The target is a ferrous iron transporter FeoA-like domain-containing protein from Pseudomonadota.

Target sequence: MNAPASPAHERIRLTGTPVGRQARIADFGDGIDPLQREQLHAYGLSAPHQVTVLQQQPMTVVLCDHVELALEHEVARNIWVEAD

Starting nanobody binder, numbered sequentially along its chain: QVQLQESGGGLVQAGGSLRLSCTTSGFTVGLGILSWFRQAPGEEREFVGAISGYGGTTDYADSVKGRFTISRDNAKNTFYLQMNSLKTEDTAVYYCAANRVKTRRYRDEKFYLYWGQGTQVTVSS

Co-folded model of the target and the binder:
């Protein structure tokens, strides 16, 4: 049984971050294969760094440092960010 | 697990045509980015062309532009390289490659995470 959620510590999927907002990377889910995770980390997409969400449709596009990364939905939905 | 498998390689006379196929499993061809690379003996692997999963936009190396066409069949999870007006310098092992992430660096082989085993294309004079 999961304990009642605490809003102050909730994590949401990157796909839930509004366009134009920054999102702080918290964790990567098991749905992202290890090679993909390493590549994303190399671009700076790793905890505790922040990225700016530029687009959510048709793909999630984030600005990470000076590089735009267009993420397939299954990748983006498996990246967890801290809720504000 | 993502797996890519090339097929359709072989021996063809210069001026001829050949179509390569790359069948994927664990990867949706209509998403991400998919490319063909080739490697001639003693040379580095070089970019041939790519197709963006969403939107279907293509890009080709100058050496093949106008002669090669990439297409896909999302229902079969397969994408293709149609090679026309083949030249002896097109002789190489051809590889398909894929990534679920797209950046401007899609011509760089090191960008791709998933690779096929390669299929030999030999163009005789």

All structures here are computational predictions, and all outcomes are calculated from their interfaces rather than measured.

Problem: The first step is G32M, at a binder CDR1 glycine with no steady target contact. Compared with the starting design, our initial incumbent, does this version have improved binding?

Solution: No, predicted binding declines sharply. The variant has no reliable pose, so contacts cannot explain the loss. In this sequence context, the loop may struggle to accommodate methionine.

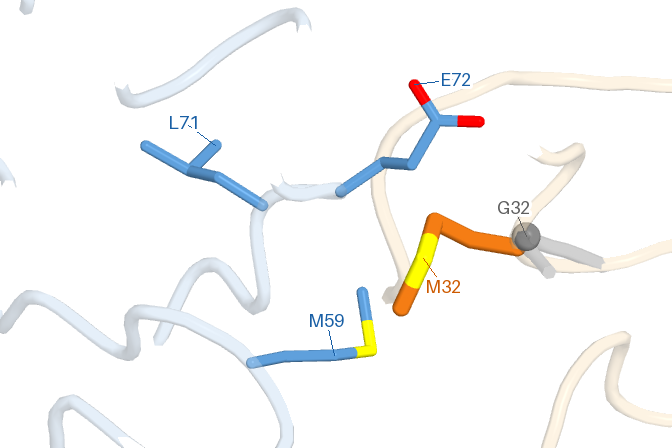
G32M is overlaid on the incumbent's pose, with the old residue gray, the new one orange and target M59, L71 and E72 blue. Each close-up shows one of several predicted models, with close polar atoms joined by dashes; some don't hold up in repeat predictions, and the text doesn't count them.

Problem: Binder L31 in CDR1 rests against target E72, and the backbone of F111 in CDR3 hydrogen-bonds to target Q39. Would L31V with F111M make the binder better?

Solution: Probably not; it looks worse in the prediction, and its placement is uncertain. Shortening one side chain or removing the other's ring might leave a loop less supported, but the effects cannot be separated.

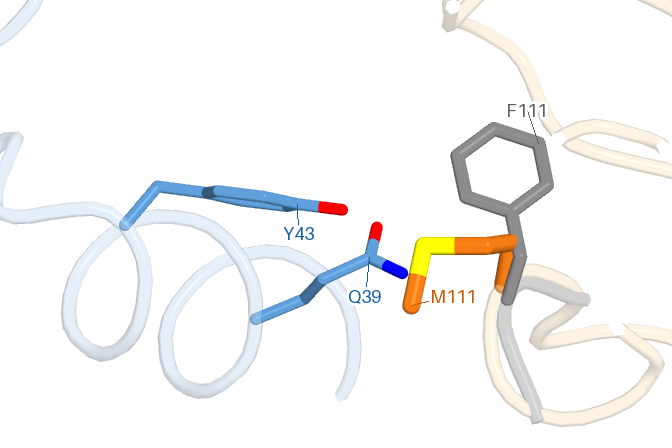
F111M is superimposed on the incumbent's pose beside target Q39 and Y43.

Problem: Binder Y114 in CDR3 lies against target D33 and hydrogen-bonds to it. Can Y114R be regarded as beneficial for engaging the target?

Solution: No, it is predicted to be highly detrimental, and no dependable pose emerges. Although arginine complements aspartate's charge, its flexible chain may be a poor substitute for a hydroxyl held on a rigid ring.

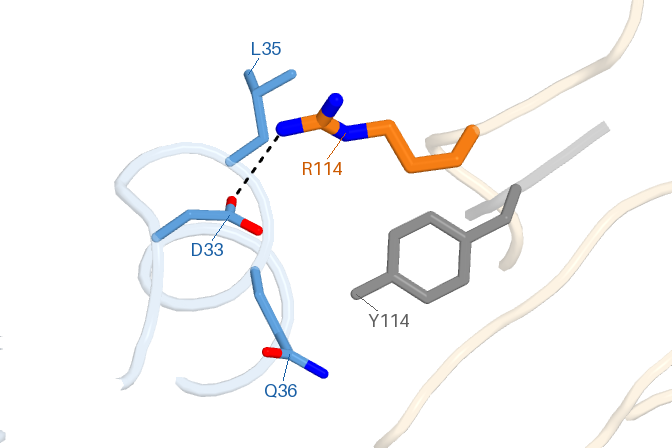
Y114R is shown with target D33, L35 and Q36.

Problem: In CDR3, binder V101 touches target L69 and L71, while K102 shares a backbone hydrogen bond with target A70. Is this binder improved by V101I with K102A?

Solution: It appears so: predicted binding improves, and this becomes the incumbent. I101 contacts target L40, Y43 and L71, A102 keeps the backbone bond, and binder Y54 gains contact with target A70. Isoleucine may fill the hydrophobic patch more fully, though this step alone cannot credit either mutation.

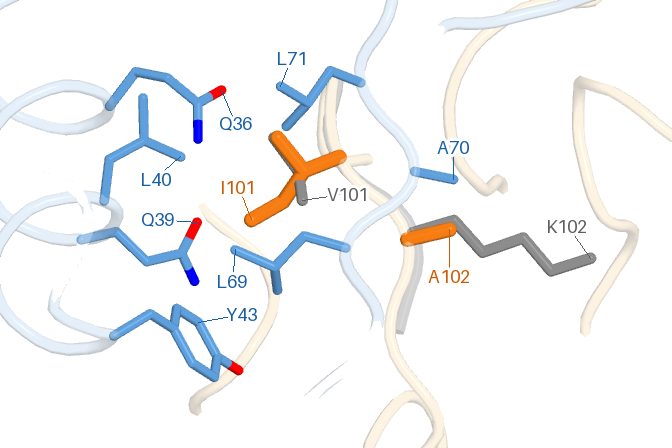
V101I and K102A appear among target Q36, Q39, L40, Y43, L69, A70 and L71.

Problem: Binder A102 bonds to target A70, backbone to backbone. Does restoring lysine with A102K strengthen the binder's hold?

Solution: No, predicted binding stays roughly where it was, and the incumbent keeps alanine. The backbone bond persists, although binder Y54 loses target M59 and A70, and binder T103 loses target L69. Since this variant is simply the start plus V101I, isoleucine likely accounts for the previous gain.

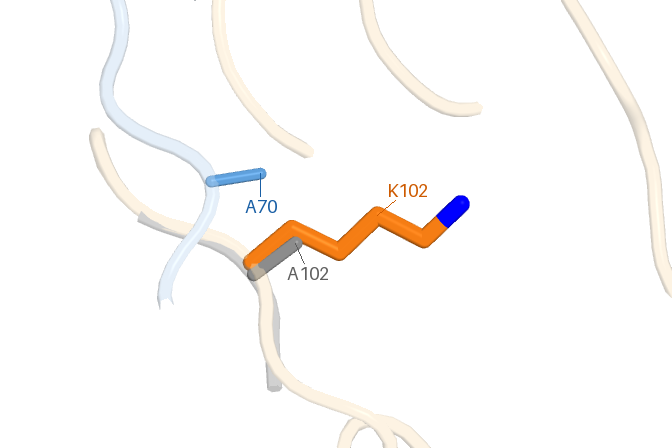
A102K is shown beside target A70.

Problem: Binder L31 sits against target E72. Plainly put, does L31F help or harm binding?

Solution: It helps greatly in the prediction, and F31 joins the incumbent. Yet F31 only grazes target E72, and binder T103 loses contact with target L69, so the contacts do not explain the gain. The ring may help shape CDR1.

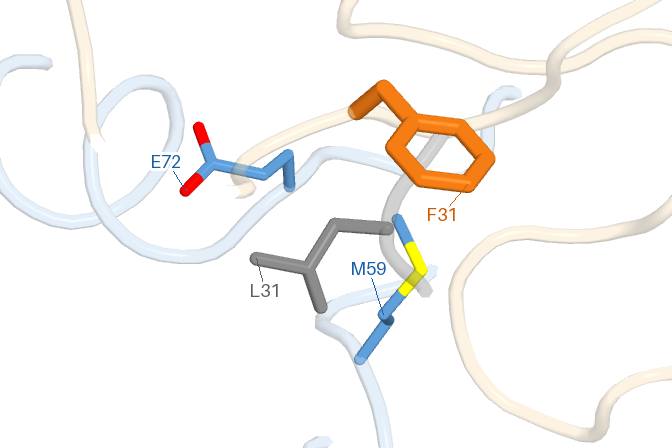
L31F appears with target M59 and E72.

Problem: Binder Y114 hydrogen-bonds to target D33. Compared with the incumbent, does the Y114W version have improved binding?

Solution: No, computed binding falls steeply. W114 lies against target D33 without the hydrogen bond. Together with the arginine result, this suggests that the placement of tyrosine's hydroxyl matters more than aromatic bulk or positive charge.

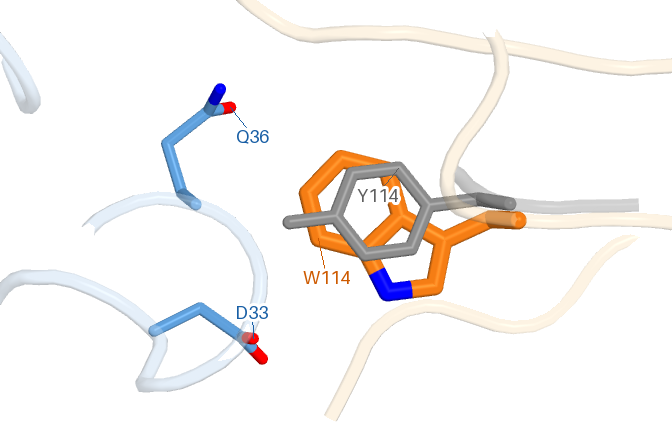
Y114W is drawn with target D33 and Q36.

Problem: Binder L34 in CDR1 has no lasting target contact, and A102 pairs with the backbone of target A70. Would L34M with A102K make the binder better?

Solution: Probably not; the prediction looks far worse. M34 makes no steady contact either, K102 keeps the backbone bond, and binder F31 settles against target E72. These contacts reveal neither the cause nor the mutation responsible.

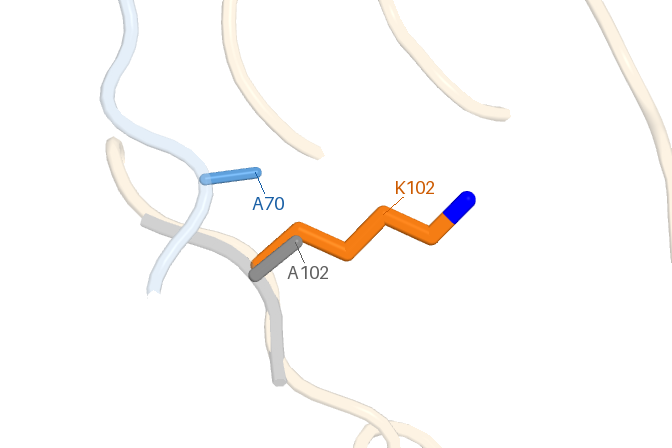
The A102K mutation of this pair is shown with target A70.

Problem: Binder Y54 in CDR2 touches target P58 and M59, and T103 in CDR3 touches target Y43. Can Y54M with T103Y be considered beneficial?

Solution: No, the pair is predicted to be very detrimental. M54 retains only target P58, Y103 reaches target Y43, V67 and L69, and binder F31 gains contact with target E72. Lost packing at 54 or awkward bulk at 103 could be responsible; a wider reach does not guarantee a better fit.

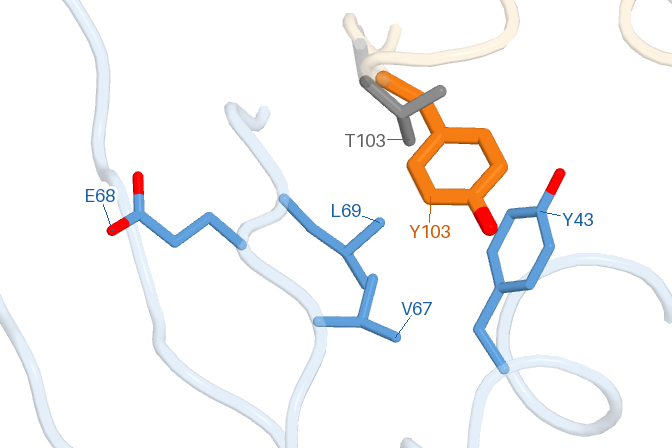
T103Y appears beside target Y43, V67, E68 and L69.

Problem: Binder A102 still makes its backbone bond to target A70, now in an incumbent carrying F31. Is this binder improved by A102K alone?

Solution: It appears not; modelled binding worsens greatly. The backbone bond survives, but binder F31 moves against target E72, and binder R100 loses its salt bridge to that glutamate. The same mutation is neutral alongside L31, so its cost seems to depend on CDR1. It could also explain the loss when paired with L34M.

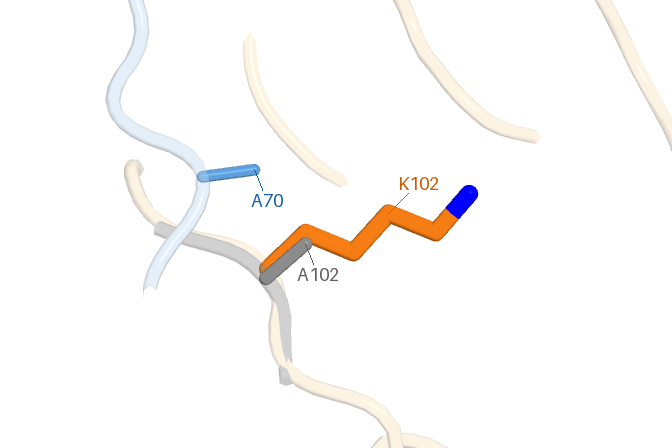
A102K is drawn next to target A70.

Problem: Binder G32 just brushes target M59 and E72, while I101 nestles against target L40, Y43 and L71. Does G32K with I101A strengthen the binder's grip?

Solution: No, predicted binding gets much weaker, with no trustworthy pose. Alanine probably leaves the hydrophobic patch underfilled, and lysine may bring charge into a partly nonpolar site. Either could contribute.

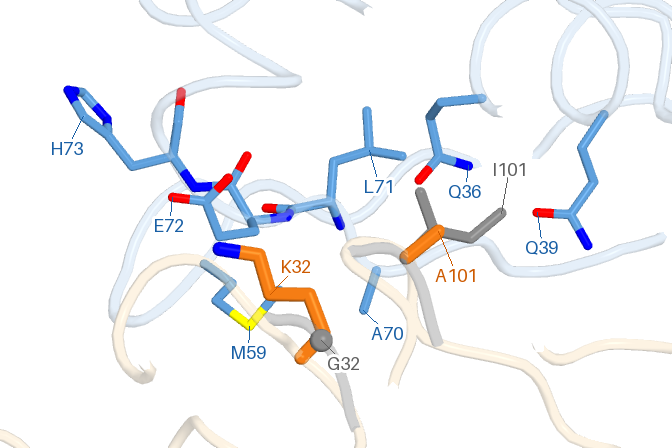
I101A and G32K are overlaid on the incumbent's pose among target Q36, Q39, M59, A70, L71, E72 and H73.

Problem: In CDR3, binder L113 leans on target helix residues L35, Q36 and Q39, and Y114 hydrogen-bonds to target D33. Does L113H with Y114N help or harm?

Solution: It harms predicted binding severely, and the binder cannot be placed with confidence. Histidine is more polar than leucine, and asparagine is much shorter than tyrosine, so the helix packing, the hydrogen bond or both may suffer.

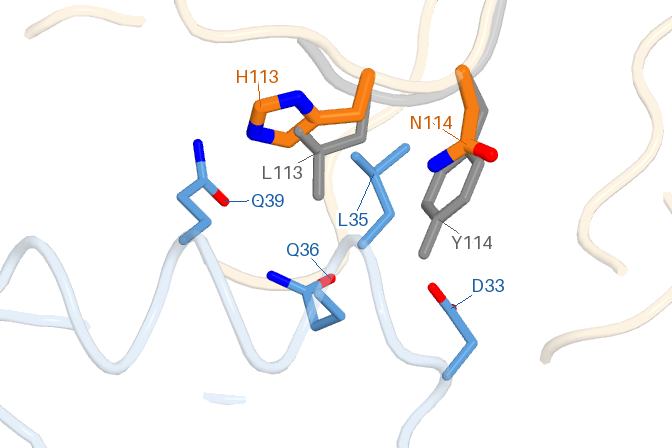
L113H and Y114N are superimposed on the incumbent's pose near target D33, L35, Q36 and Q39.

Problem: Binder G32 makes only glancing contact with target M59 and E72. Does the G32E version bind better than the incumbent?

Solution: No, predicted binding drops sharply, and the pose is unresolved. A carboxylate here might repel target E72 and be costly to bury beside target M59.

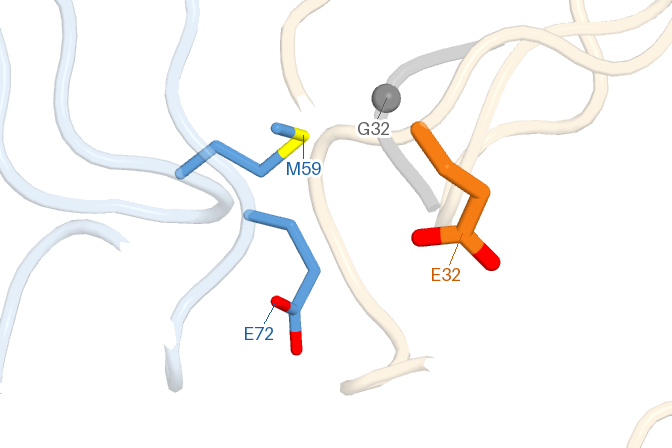
G32E is laid onto the incumbent's pose beside target M59 and E72.

Problem: Binder G32 scarcely reaches target M59 and E72, and A102 bonds to the backbone of target A70. Would G32M with A102K make the binder better?

Solution: Probably, yes. Predicted binding improves, and both mutations enter the incumbent. M32 fits against target M59, A70, L71 and E72, while K102 keeps the backbone bond. Binder V29, I101 and T103 gain contacts with target E74, Q39 and V67, respectively.

Because A102K alone is harmful in this background, the gain points to methionine, whose flexible, nonpolar chain probably fills space that glycine leaves empty. G32M fares badly in the starting design, so its benefit apparently requires F31, I101 or both.

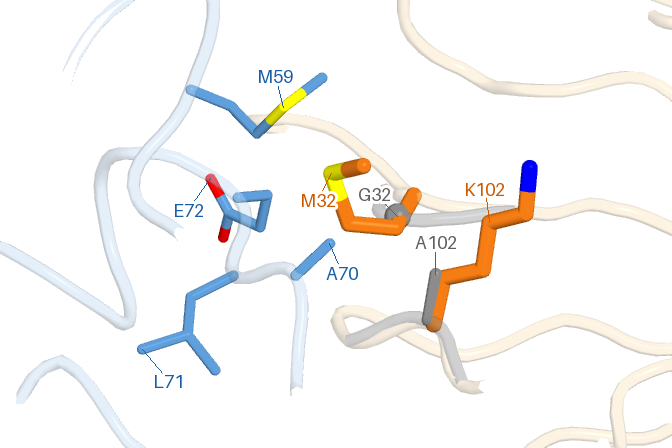
G32M and A102K are shown with target M59, A70, L71 and E72.

Problem: Binder Y54 now rests on target M59. Can Y54I be regarded as beneficial for engaging the target?

Solution: No, it is predicted to be inconsequential, and the incumbent keeps tyrosine. I54 touches target P58 and M59, while binder I101 loses target Q39. Nonpolar contact with this target loop seems sufficient, even without a ring or hydroxyl.

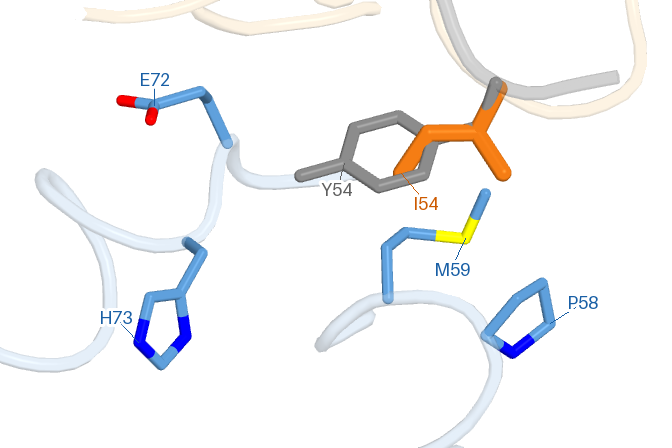
Y54I appears with target P58, M59, E72 and H73.

Problem: Binder M32 contacts target M59, A70, L71 and E72, whereas T57 in CDR2 has no consistent target partner. Is this binder improved by M32G with T57S?

Solution: It appears not; predicted binding is far worse. Neither new residue touches the target steadily. Binder F31 gains target E72, but binder V29 and T103 lose target E74 and V67, and binder R100 loses its hydrogen bond to the backbone of target G31. Removing methionine is the likely cause, since the same sequence without T57S has already fared poorly.

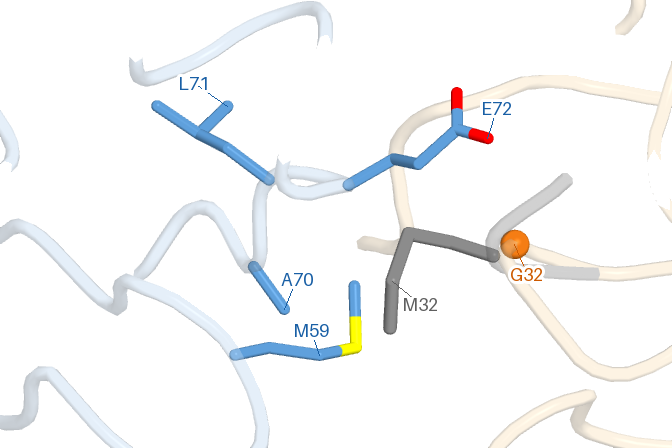
M32G is drawn among target M59, A70, L71 and E72.

Problem: Binder M32 lies against target M59, A70, L71 and E72, and L113 against target L35, Q36 and Q39. Does M32I with L113S strengthen the binder's hold?

Solution: No, binding is expected to be much weaker, and no convincing pose is found. Branched isoleucine may fit poorly where methionine bends, and small, polar serine may leave the target helix uncovered. Neither effect is isolated.

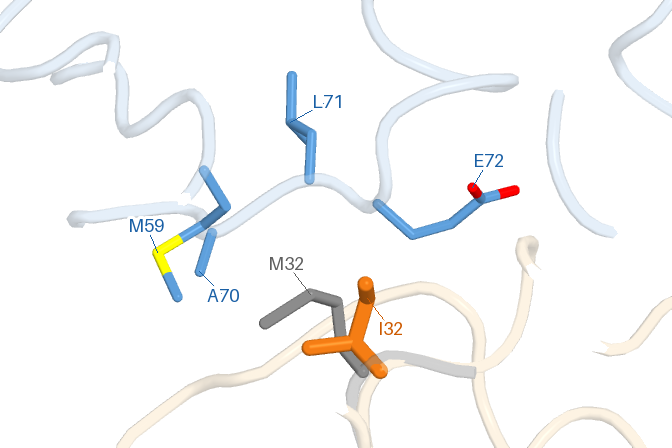
M32I is overlaid on the incumbent's pose with target M59, A70, L71 and E72.

Problem: Binder F111 hydrogen-bonds to target Q39 through its own backbone. Does F111R help or harm binding?

Solution: It harms predicted binding badly, leaving the pose uncertain. Arginine has the same backbone groups, so the ring may serve to hold CDR3 in shape. That would also fit the decline of the pair containing F111M.

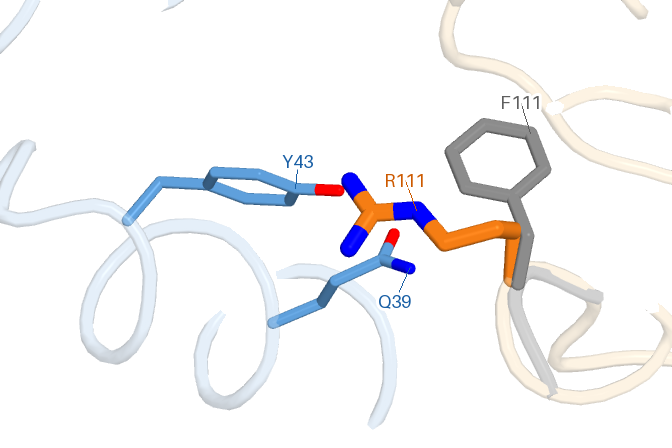
F111R is laid onto the incumbent's pose near target Q39 and Y43.

Problem: Binder K102 pairs with the backbone of target A70, and L113 covers target L35, Q36 and Q39. Compared with the incumbent, does K102L with L113H improve binding?

Solution: No, computed binding declines steeply, without a reliable pose. Every variant replacing L113 fares badly, which suggests that its nonpolar packing matters. Each carries another mutation, however, and K102L may contribute here.

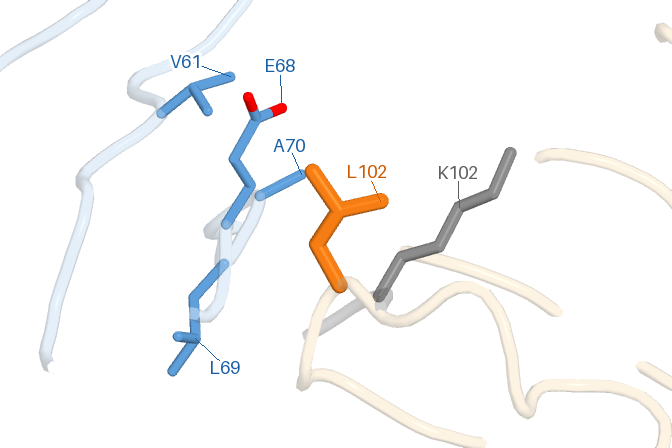
K102L is superimposed on the incumbent's pose beside target V61, E68, L69 and A70.

The best design overall carries L31F, G32M and V101I, with position 102 back at its original lysine. Its interface is modelled with confidence, and it is predicted to bind far better than the start.

Final sequence: QVQLQESGGGLVQAGGSLRLSCTTSGFTVGFMILSWFRQAPGEEREFVGAISGYGGTTDYADSVKGRFTISRDNAKNTFYLQMNSLKTEDTAVYYCAANRIKTRRYRDEKFYLYWGQGTQVTVSS

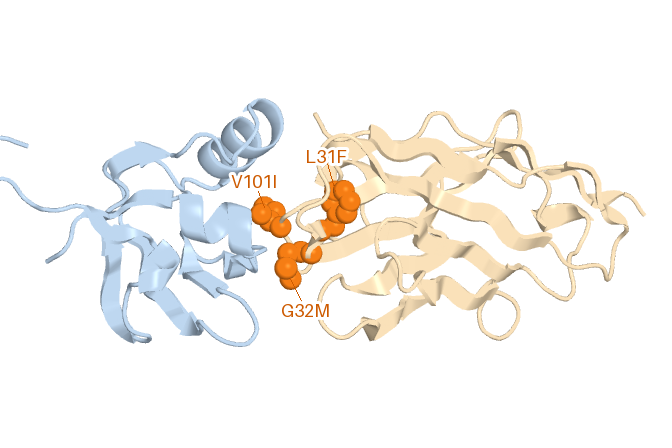
The whole final complex shows the target in pale blue and the binder in pale orange, with the side chains of L31F, G32M and V101I as orange spheres.

The predictions favor a binder whose CDR3 carries most of the interface. Isoleucine at 101 suits the hydrophobic patch of target L40, Y43 and L71. Around it, binder R100 forms salt bridges with target D33 and E72, N99 hydrogen-bonds to target Q36 and Q39, and the backbones of binder 100 and 102 pair with target E72 and A70. Further along the binder, the predictions favor phenylalanine at 111, probably leucine at 113 against the target helix, and tyrosine at 114 for its bond to target D33.

In CDR1, they favor phenylalanine at 31 and, with F31 and I101 present, methionine at 32 against target M59, A70, L71 and E72. Binder position 54 accepts tyrosine or isoleucine, while the effect of alanine versus lysine at 102 depends on the rest of the sequence. The predictions argue against charge at 32, arginine at 111 and replacing Y114. Less certainly, because the evidence comes from paired mutations, they also disfavor a small residue at 101, a bulky one at 103 and a polar one at 113.